# Side-chain replacements in a nanobody designed against RsfS

The target was the bacterial ribosomal silencing factor RsfS: MDRGQEKAISAAQAAARKKALDVTVLDVKGIFPAADYFVICSGRNANHLAAIAREVEDEIRKSRDGYFKREGIPESGWVLLDCGDVVVHIFSQEARAFYDLESLWGDSRVIFQSF

Starting nanobody, numbered sequentially along its chain: EVQLLESGGGEVQPGGSLRLSCAASGFTFESYYMSWYRQAPGKQREWVSTINKNGNTAYAESVKGRFTISRDNAKNTLYLQMSSLRAEDTAVYYCAAKLDDRYRLGPPNPDAQDYWGQGTLVTVKP

Predicted starting complex, target first:
């Protein structure tokens, strides 16, 4: 397992610990030029998105290359954590359906899925 | 040349309604995410709502249930129906366009828009 995959799975497990819904990891190597993995999950409301984001950030800080840049805010329904080779997408359920990244990147391989 | 021209702003009583329009030209309107942003005096520009090329919509929490975004691709026009207006909705409202491209998706971000309108002022009287 490469280090990017380890980071993506660790971030996904952190989101799951905070009860994020439908946690999915996509391998986007060769199809998205700026990253190797997407971690996609949902929360029930803005406060839940914030809690998921904090838990994932704390997990990323434990990794050797613990850099990230946050974009978006929980009130918009989309928080993005750019961790270099891993990008974490934390959506409200409505925003997840609207942006529908799973369909846009449906040519990717699923390497982790909660439930 | 690309143009986005907002209209429909004005003064309104609390609880009132307004409909904003944005007339677009100079680009392939139906291929863009269209958004409304707003800026109150002394504040940063704030995302309000977005509609994608298929007509699916997203809203900021502060306007959900009160504002409705829509588009008419045949007329190259974006709309914002505002209802139950409050004093905090007072702002200049801006139309914005960003190409609907899977490589450019991200959270609503004023710095990521391809085109902007000049704005239309909405004032909700106290």
């Amino acid at each position: 397992m490469d280090r990017g995959q380890e980071k993506a799975i660790s971030a996904a497990q952190a989101a799951a610990r905070k009860k994020a819904l439908d946690v999915t990891v996509l391998d986007v190597k060769g199809i998205f030029p700026a990253a190797d993995y997407f971690v996609i999950c949902s929360g029930r409301n803005a406060n839940h998105l914030a809690a998921i984001a904090r838990e994932v950030e704390d997990e990323i800080r434990k990794s050797r290359d613990g850099y990230f840049k946050r974009e978006g805010i929980p009130e918009s329904g989309w928080v993005l954590l750019d961790c270099g080779d891993v990008v974490v997408h934390i959506f409200s359920q409505e925003a997840r359906a609207f942006y529908d990244l799973e369909s846009l990147w449906g040519d990717s391989r699923v390497i982790f899925q909660s439930f | 040349e690309v143009q986005l021209l907002e209209s429909g702003g004005g003064e309104v009583q609390p609880g009132g309604s307004l409909r904003l329009s944005c007339a677009a030209s100079g680009f392939t309107f139906e291929s863009y995410y269209m958004s409304w942003y707003r800026q109150a005096p002394g504040k940063q520009r704030e995302w309000v709502s977005t509609i994608n090329k298929n007509g699916n919509t997203a809203y900021a929490e502060s306007v959900k249930g009160r504002f409705t975004i829509s588009r008419d691709n045949a007329k190259n026009t974006l709309y914002l129906q505002m209802s139950s207006l409050r004093a905090e909705d007072t702002a200049v409202y801006y139309c914005a366009a960003k190409l609907d491209d899977r490589y450019r998706l991200g959270p609503p971000n004023p710095d990521a828009q391809d085109y902007w309108g000049q704005g239309t002022l909405v004032t909700v009287k106290p």

Every structure and binding outcome here came from computational prediction rather than measurement.

## Trial 1: tyrosine 33 to leucine

Changing tyrosine 33 to leucine left predicted binding about the same as the start, and it was not kept. In CDR1, Tyr33 had rested against the target's Phe98, whereas leucine made no lasting contact, so that interaction appeared dispensable.

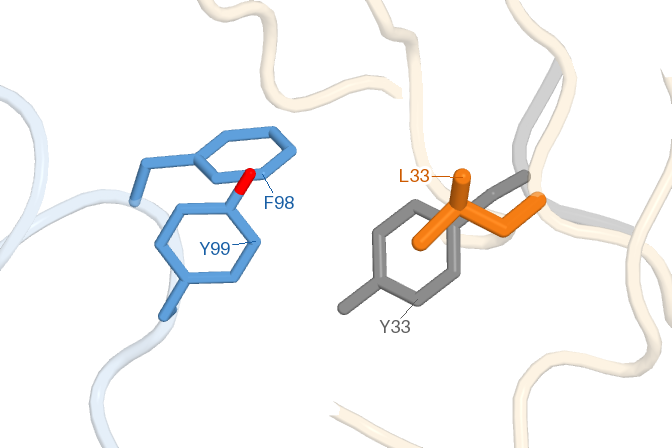
Tyrosine 33 to leucine, with the old side chain gray, the new one orange, and target Phe98 and Tyr99 blue. Only one of the repeated predictions is pictured each time, with dashes for its possible hydrogen bonds; only those that persist from model to model count as bonds in the text.

## Trial 2: glutamate 30 to serine, isoleucine 51 to valine

Together, glutamate 30 to serine and isoleucine 51 to valine were predicted to boost binding, and both were carried forward. Position 30 in CDR1 had no stable target contact either way, and position 51 in CDR2 merely lost a faint touch on target Phe98. The contacts did not explain the gain.

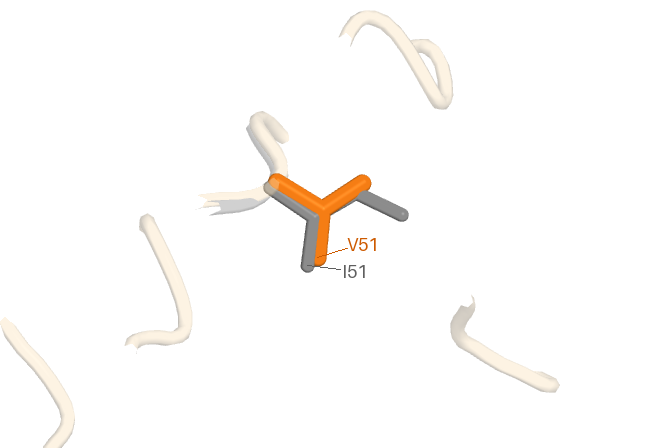
Isoleucine 51 to valine, with no target residue near enough to draw.

## Trial 3: threonine 50 to tyrosine, leucine 105 to proline

The variant with threonine 50 to tyrosine and leucine 105 to proline scored far below the best design so far. Thr50 in CDR2 had contacted target Phe98, and Leu105 in CDR3 had met target Leu104. Afterward, the nanobody could not be placed reliably. Crowding by tyrosine or backbone restriction by proline could have been responsible.

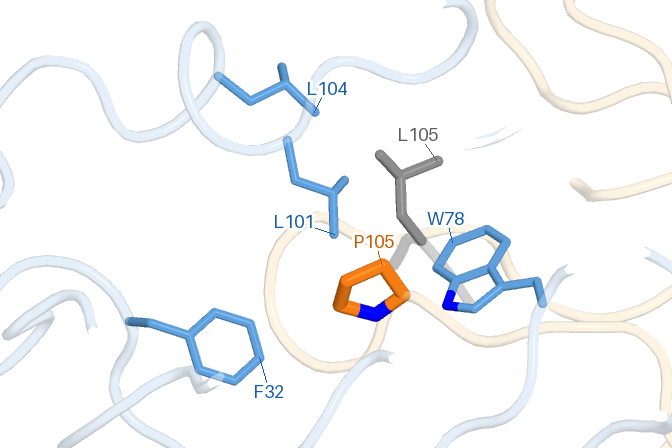
Leucine 105 to proline, near target Phe32, Trp78, Leu101 and Leu104.

## Trial 4: asparagine 56 to valine, glycine 106 to leucine

Pairing asparagine 56 to valine with glycine 106 to leucine was computed to be strongly unfavorable. Asn56 in CDR2 had lain against target Phe98, while Gly106 in CDR3 grazed the target's strand residues Trp78 and Leu80. No dependable binding mode emerged. Leucine may have lacked room, although neither replacement was tested alone.

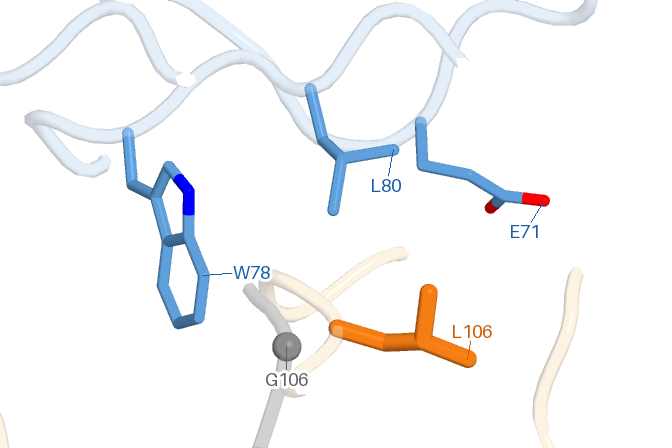
Glycine 106 to leucine, beside target Glu71, Trp78 and Leu80.

## Trial 5: aspartate 100 to glutamate

With aspartate 100 to glutamate, the nanobody was predicted to bind far better and became the best design so far. This CDR3 replacement kept the negative charge and added a methylene group. Neither residue held a persistent target contact, so the interface offered no explanation; an effect on loop shape was one possibility.

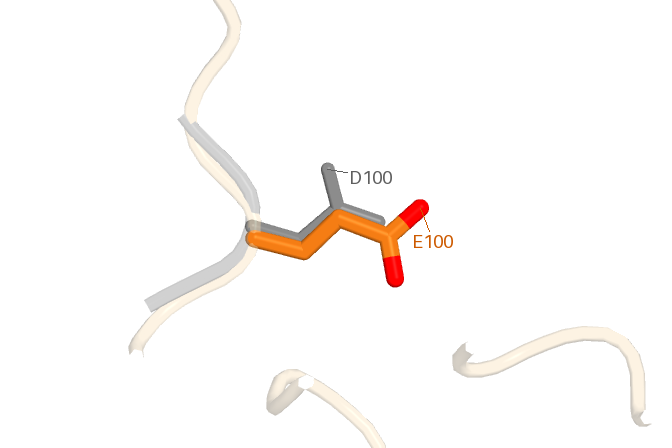
Aspartate 100 to glutamate, with no target residue within drawing range.

## Trial 6: tyrosine 103 to proline

Tyrosine 103 to proline was predicted to diminish binding sharply. The CDR3 tyrosine had nestled against target Pro33 and Trp105, and the variant had no trustworthy placement. Proline both removed the aromatic ring and constrained the backbone, either of which may have mattered.

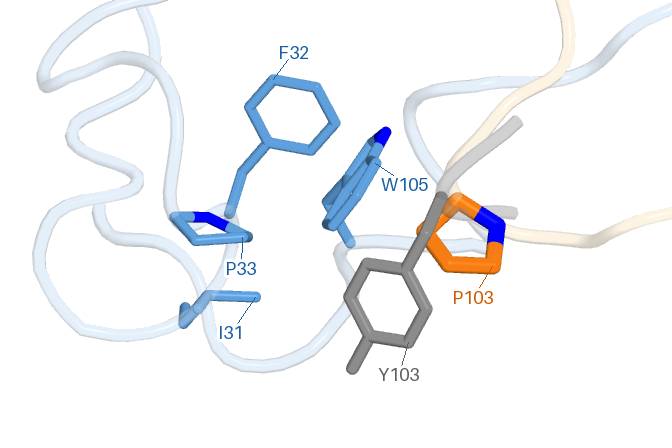
Tyrosine 103 to proline, facing target Ile31, Phe32, Pro33 and Trp105.

## Trial 7: proline 107 to glutamate

Switching proline 107 to glutamate gave a much poorer predicted binder. Pro107 in CDR3 had sat against target Glu71, Gly72, Trp78 and Leu80, and without it the complex became uncertain. A flexible, negative side chain probably suited neither the hydrophobic residues nor the like-charged Glu71.

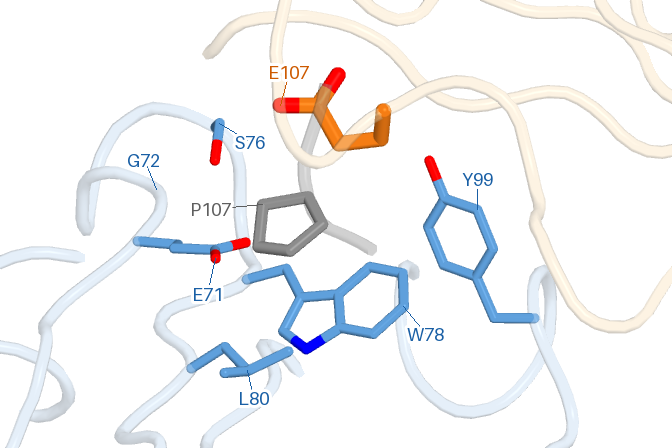
Proline 107 to glutamate, laid onto the earlier design's pose near target Glu71, Gly72, Trp78 and Leu80.

## Trial 8: arginine 102 to leucine

Arginine 102 to leucine scored far below the best design so far. This CDR3 arginine had formed a salt bridge with target Asp107, hydrogen-bonded to the backbone of target Leu104, and leaned on Leu104 and Trp105. Leucine could supply neither polar interaction, which plausibly explained why no convincing complex was modelled.

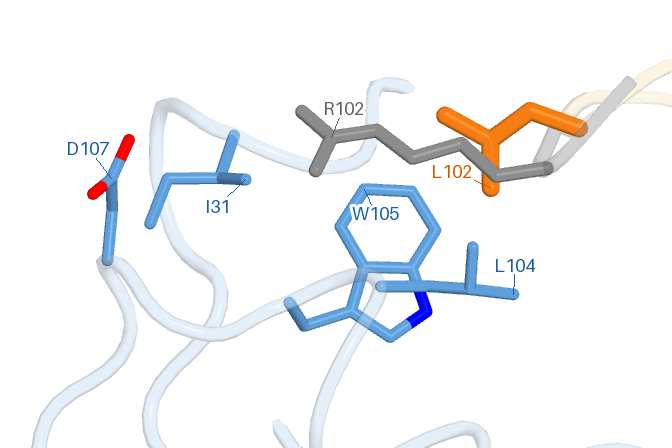
Arginine 102 to leucine, alongside target Ile31, Leu104, Trp105 and Asp107.

## Trial 9: alanine 58 to leucine, proline 108 to glycine

Combining alanine 58 to leucine with proline 108 to glycine was predicted to diminish binding greatly. In CDR2, Ala58 had reached only target Phe98, while leucine also met Glu94, Ala95 and Tyr99. Position 108 in CDR3 skimmed target Ser76 and Tyr99 both before and after.

The nanobody shifted, bringing its Tyr33 against target Tyr99, its Tyr103 against target Phe32, and its Lys64 into a salt bridge with target Glu94. Meanwhile, its Arg102 lost target Trp105 and Asp107, and its Pro107 lost target Glu71. Those losses apparently outweighed the gains, but this trial alone could not assign them to either replacement.

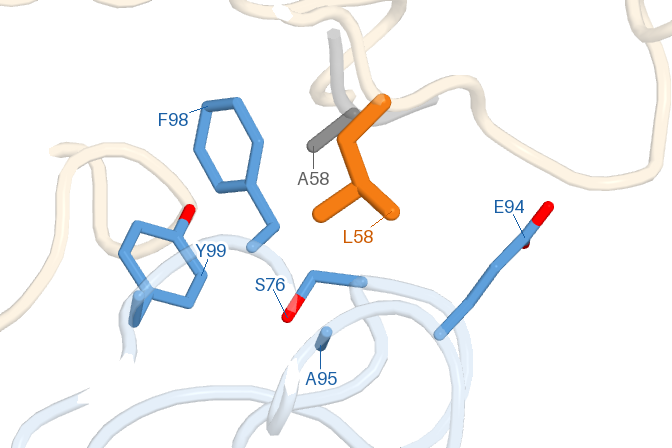
Alanine 58 to leucine, near target Ser76, Glu94, Ala95, Phe98 and Tyr99.

## Trial 10: arginine 102 to tyrosine

The nanobody carrying arginine 102 to tyrosine was predicted to bind far worse. Arginine's contacts with target Leu104, Trp105 and Asp107 gave way to an unreliable model. Tyrosine offered bulk and a hydrogen-bonding group, so the missing ingredient was probably arginine's positive charge or flexible reach.

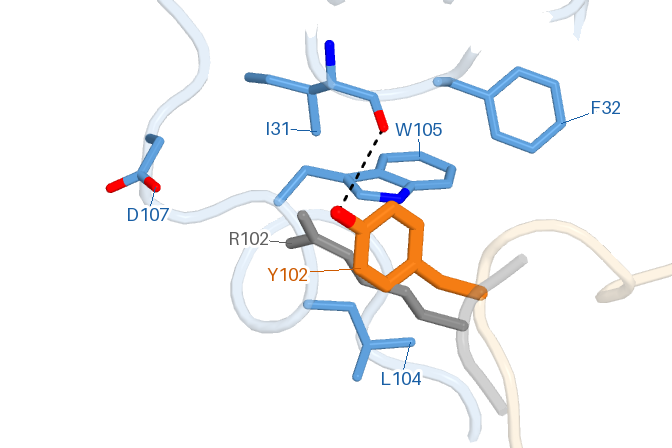
Arginine 102 to tyrosine, with target Ile31, Phe32, Leu104, Trp105 and Asp107.

## Trial 11: alanine 58 to leucine

On its own, alanine 58 to leucine was computed to be favorable and joined the best design so far. Leucine again extended the contact from target Phe98 to Glu94, Ala95 and Tyr99, probably filling space along that helix. Binder Tyr33 gained target Tyr99 and binder Tyr103 gained target Phe32, this time without losses elsewhere. The comparison implicated proline 108 to glycine in trial 9, perhaps through a loosening of CDR3.

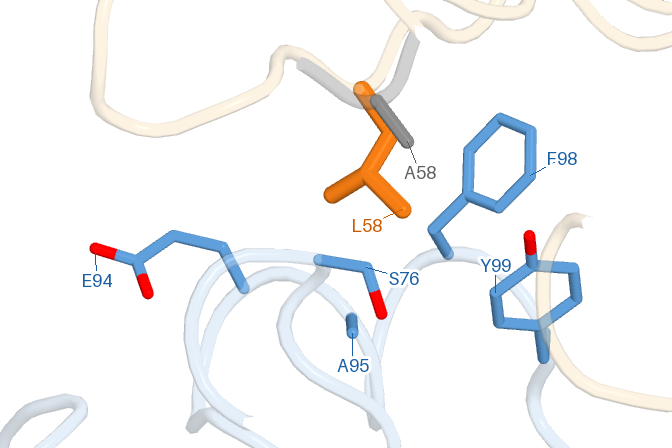
Alanine 58 to leucine, beside target Ser76, Glu94, Ala95, Phe98 and Tyr99.

## Trial 12: leucine 105 to proline

Leucine 105 to proline, made alone, produced a much poorer predicted binder. By now Leu105 only brushed target Trp78, Leu101 and Leu104. Proline settled against target Phe32 and Leu101, but binder Arg102 lost target Trp105 and the Asp107 salt bridge, and binder Tyr103 lost Phe32. The proline likely distorted the loop at its neighbors' expense.

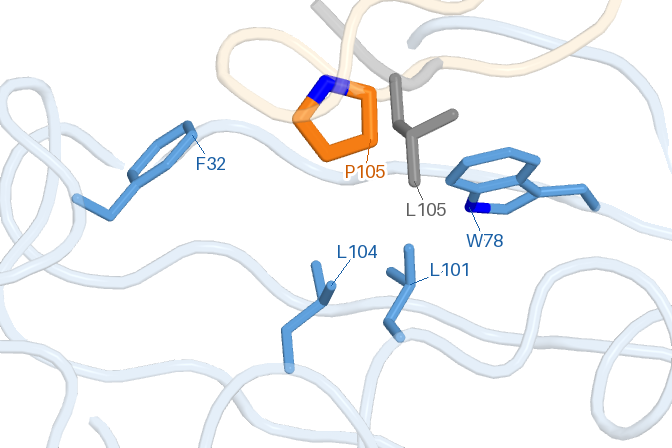
Leucine 105 to proline, among target Phe32, Trp78, Leu101 and Leu104.

## Trial 13: leucine 105 to aspartate, glycine 106 to aspartate

Leucine 105 to aspartate plus glycine 106 to aspartate scored below the best design so far. Both original residues had made only light contact. Asp105 pressed against target Trp78 and Tyr99, which Asp106 just grazed.

Binder Arg102 traded its hydrogen bond to target Leu104 for bonds to target Ser103 and the backbone of target Asp100, and it left Trp105. Binder Tyr103 picked up target Leu104, while binder Tyr33 lost target Tyr99. Placing carboxylates by a hydrophobic surface may have driven the rearrangement.

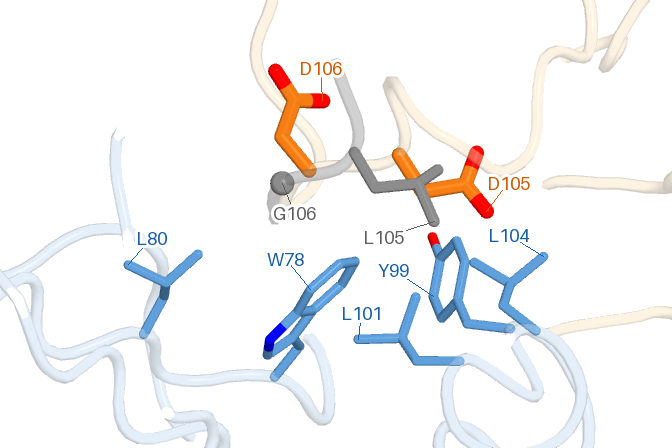
Leucine 105 to aspartate and glycine 106 to aspartate, near target Trp78, Leu80, Tyr99, Leu101 and Leu104.

## Trial 14: leucine 58 to phenylalanine, tyrosine 103 to lysine

Changing leucine 58 to phenylalanine and tyrosine 103 to lysine was computed to be highly unfavorable. Phe58 kept leucine's contacts and added target Ser76. Tyr103 had covered target Phe32, Pro33 and Trp105, whereas lysine scarcely reached Phe32. The lost ring at 103 seemed the likelier cause, though the replacements were not separated.

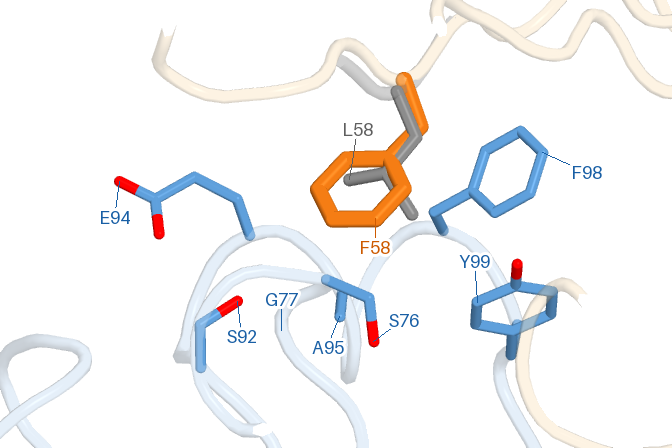
Leucine 58 to phenylalanine, with target residues including Ser76, Glu94, Ala95, Phe98 and Tyr99.

## Trial 15: asparagine 56 to phenylalanine

Asparagine 56 to phenylalanine scored about level with the best design so far and was not adopted. Both side chains lay against target Phe98, so the larger ring seemed to be tolerated without finding a new partner.

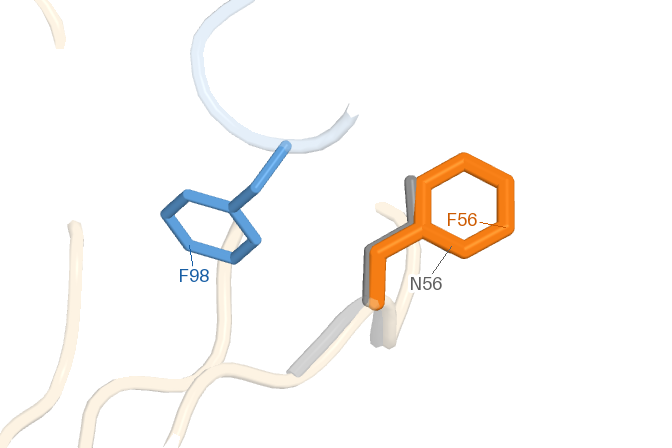
Asparagine 56 to phenylalanine, next to target Phe98.

## Trial 16: tyrosine 103 to phenylalanine

Predicted binding was essentially unchanged by tyrosine 103 to phenylalanine, so tyrosine stayed. Phenylalanine preserved the contacts with target Phe32, Pro33 and Trp105. Taken with the proline and lysine variants, this suggested that the ring mattered and the hydroxyl was optional.

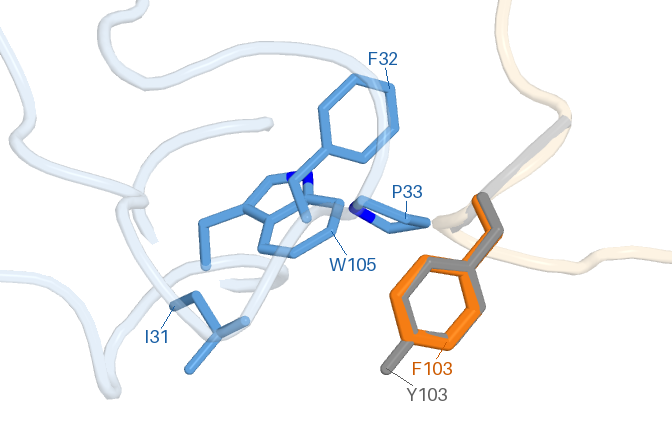
Tyrosine 103 to phenylalanine, beside target Ile31, Phe32, Pro33 and Trp105.

## Trial 17: arginine 102 to proline, glycine 106 to proline

With arginine 102 to proline and glycine 106 to proline, the nanobody was predicted to bind much worse. Arg102 had engaged target Leu104, Trp105 and Asp107, and Gly106 had skirted target Trp78 and Leu80. The variant's placement was uncertain. Losing arginine could have sufficed, given trials 8 and 10, so the effect at 106 remained unknown.

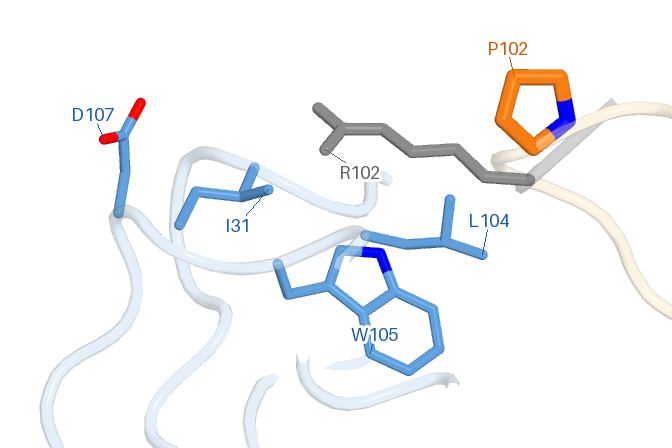
Arginine 102 to proline, near target Ile31, Leu104, Trp105 and Asp107.

## The final design

The best design overall came from trial 11 and carried glutamate 30 to serine, isoleucine 51 to valine, alanine 58 to leucine and aspartate 100 to glutamate. It scored far above the start, with a confidently predicted interface.

Final sequence: EVQLLESGGGEVQPGGSLRLSCAASGFTFSSYYMSWYRQAPGKQREWVSTVNKNGNTLYAESVKGRFTISRDNAKNTLYLQMSSLRAEDTAVYYCAAKLEDRYRLGPPNPDAQDYWGQGTLVTVKP

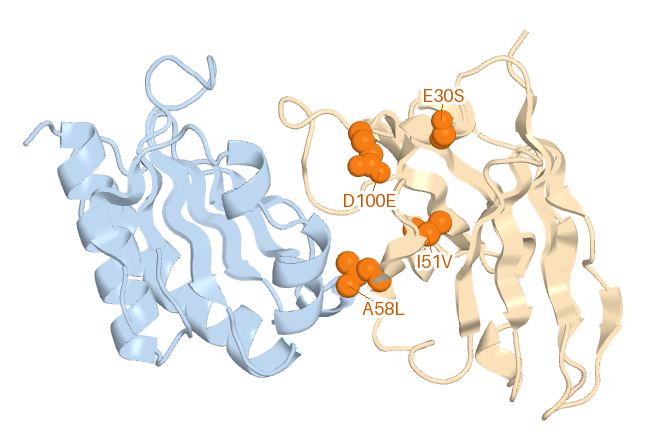
The final complex, with the target pale blue, the nanobody pale orange, and side chains that differ from the start as orange spheres.

## What RsfS wants from a binder

In CDR3, the predictions favored arginine at 102 for target Leu104, Trp105 and Asp107, an aromatic ring at 103 for target Phe32, Pro33 and Trp105, and proline at 107 for the target patch around Trp78 and Leu80. Pro108, which joined framework Trp47 against target Ser76, also appeared worth keeping.

Binder Tyr33, Thr50, Asn52, Asn56 and Leu58 gathered around target Phe98. Here the predictions preferred the larger hydrophobic leucine to alanine at 58, and tolerated leucine at 33 and phenylalanine at 56. Away from direct contact, they favored glutamate at 100 and the Ser30 and Val51 pair.

The predictions disfavored replacing Arg102, removing the ring at 103, putting proline at 105, and introducing acidic residues across 105 to 107. Variants that gained contacts while disturbing those of Arg102 were consistently poorer predicted binders.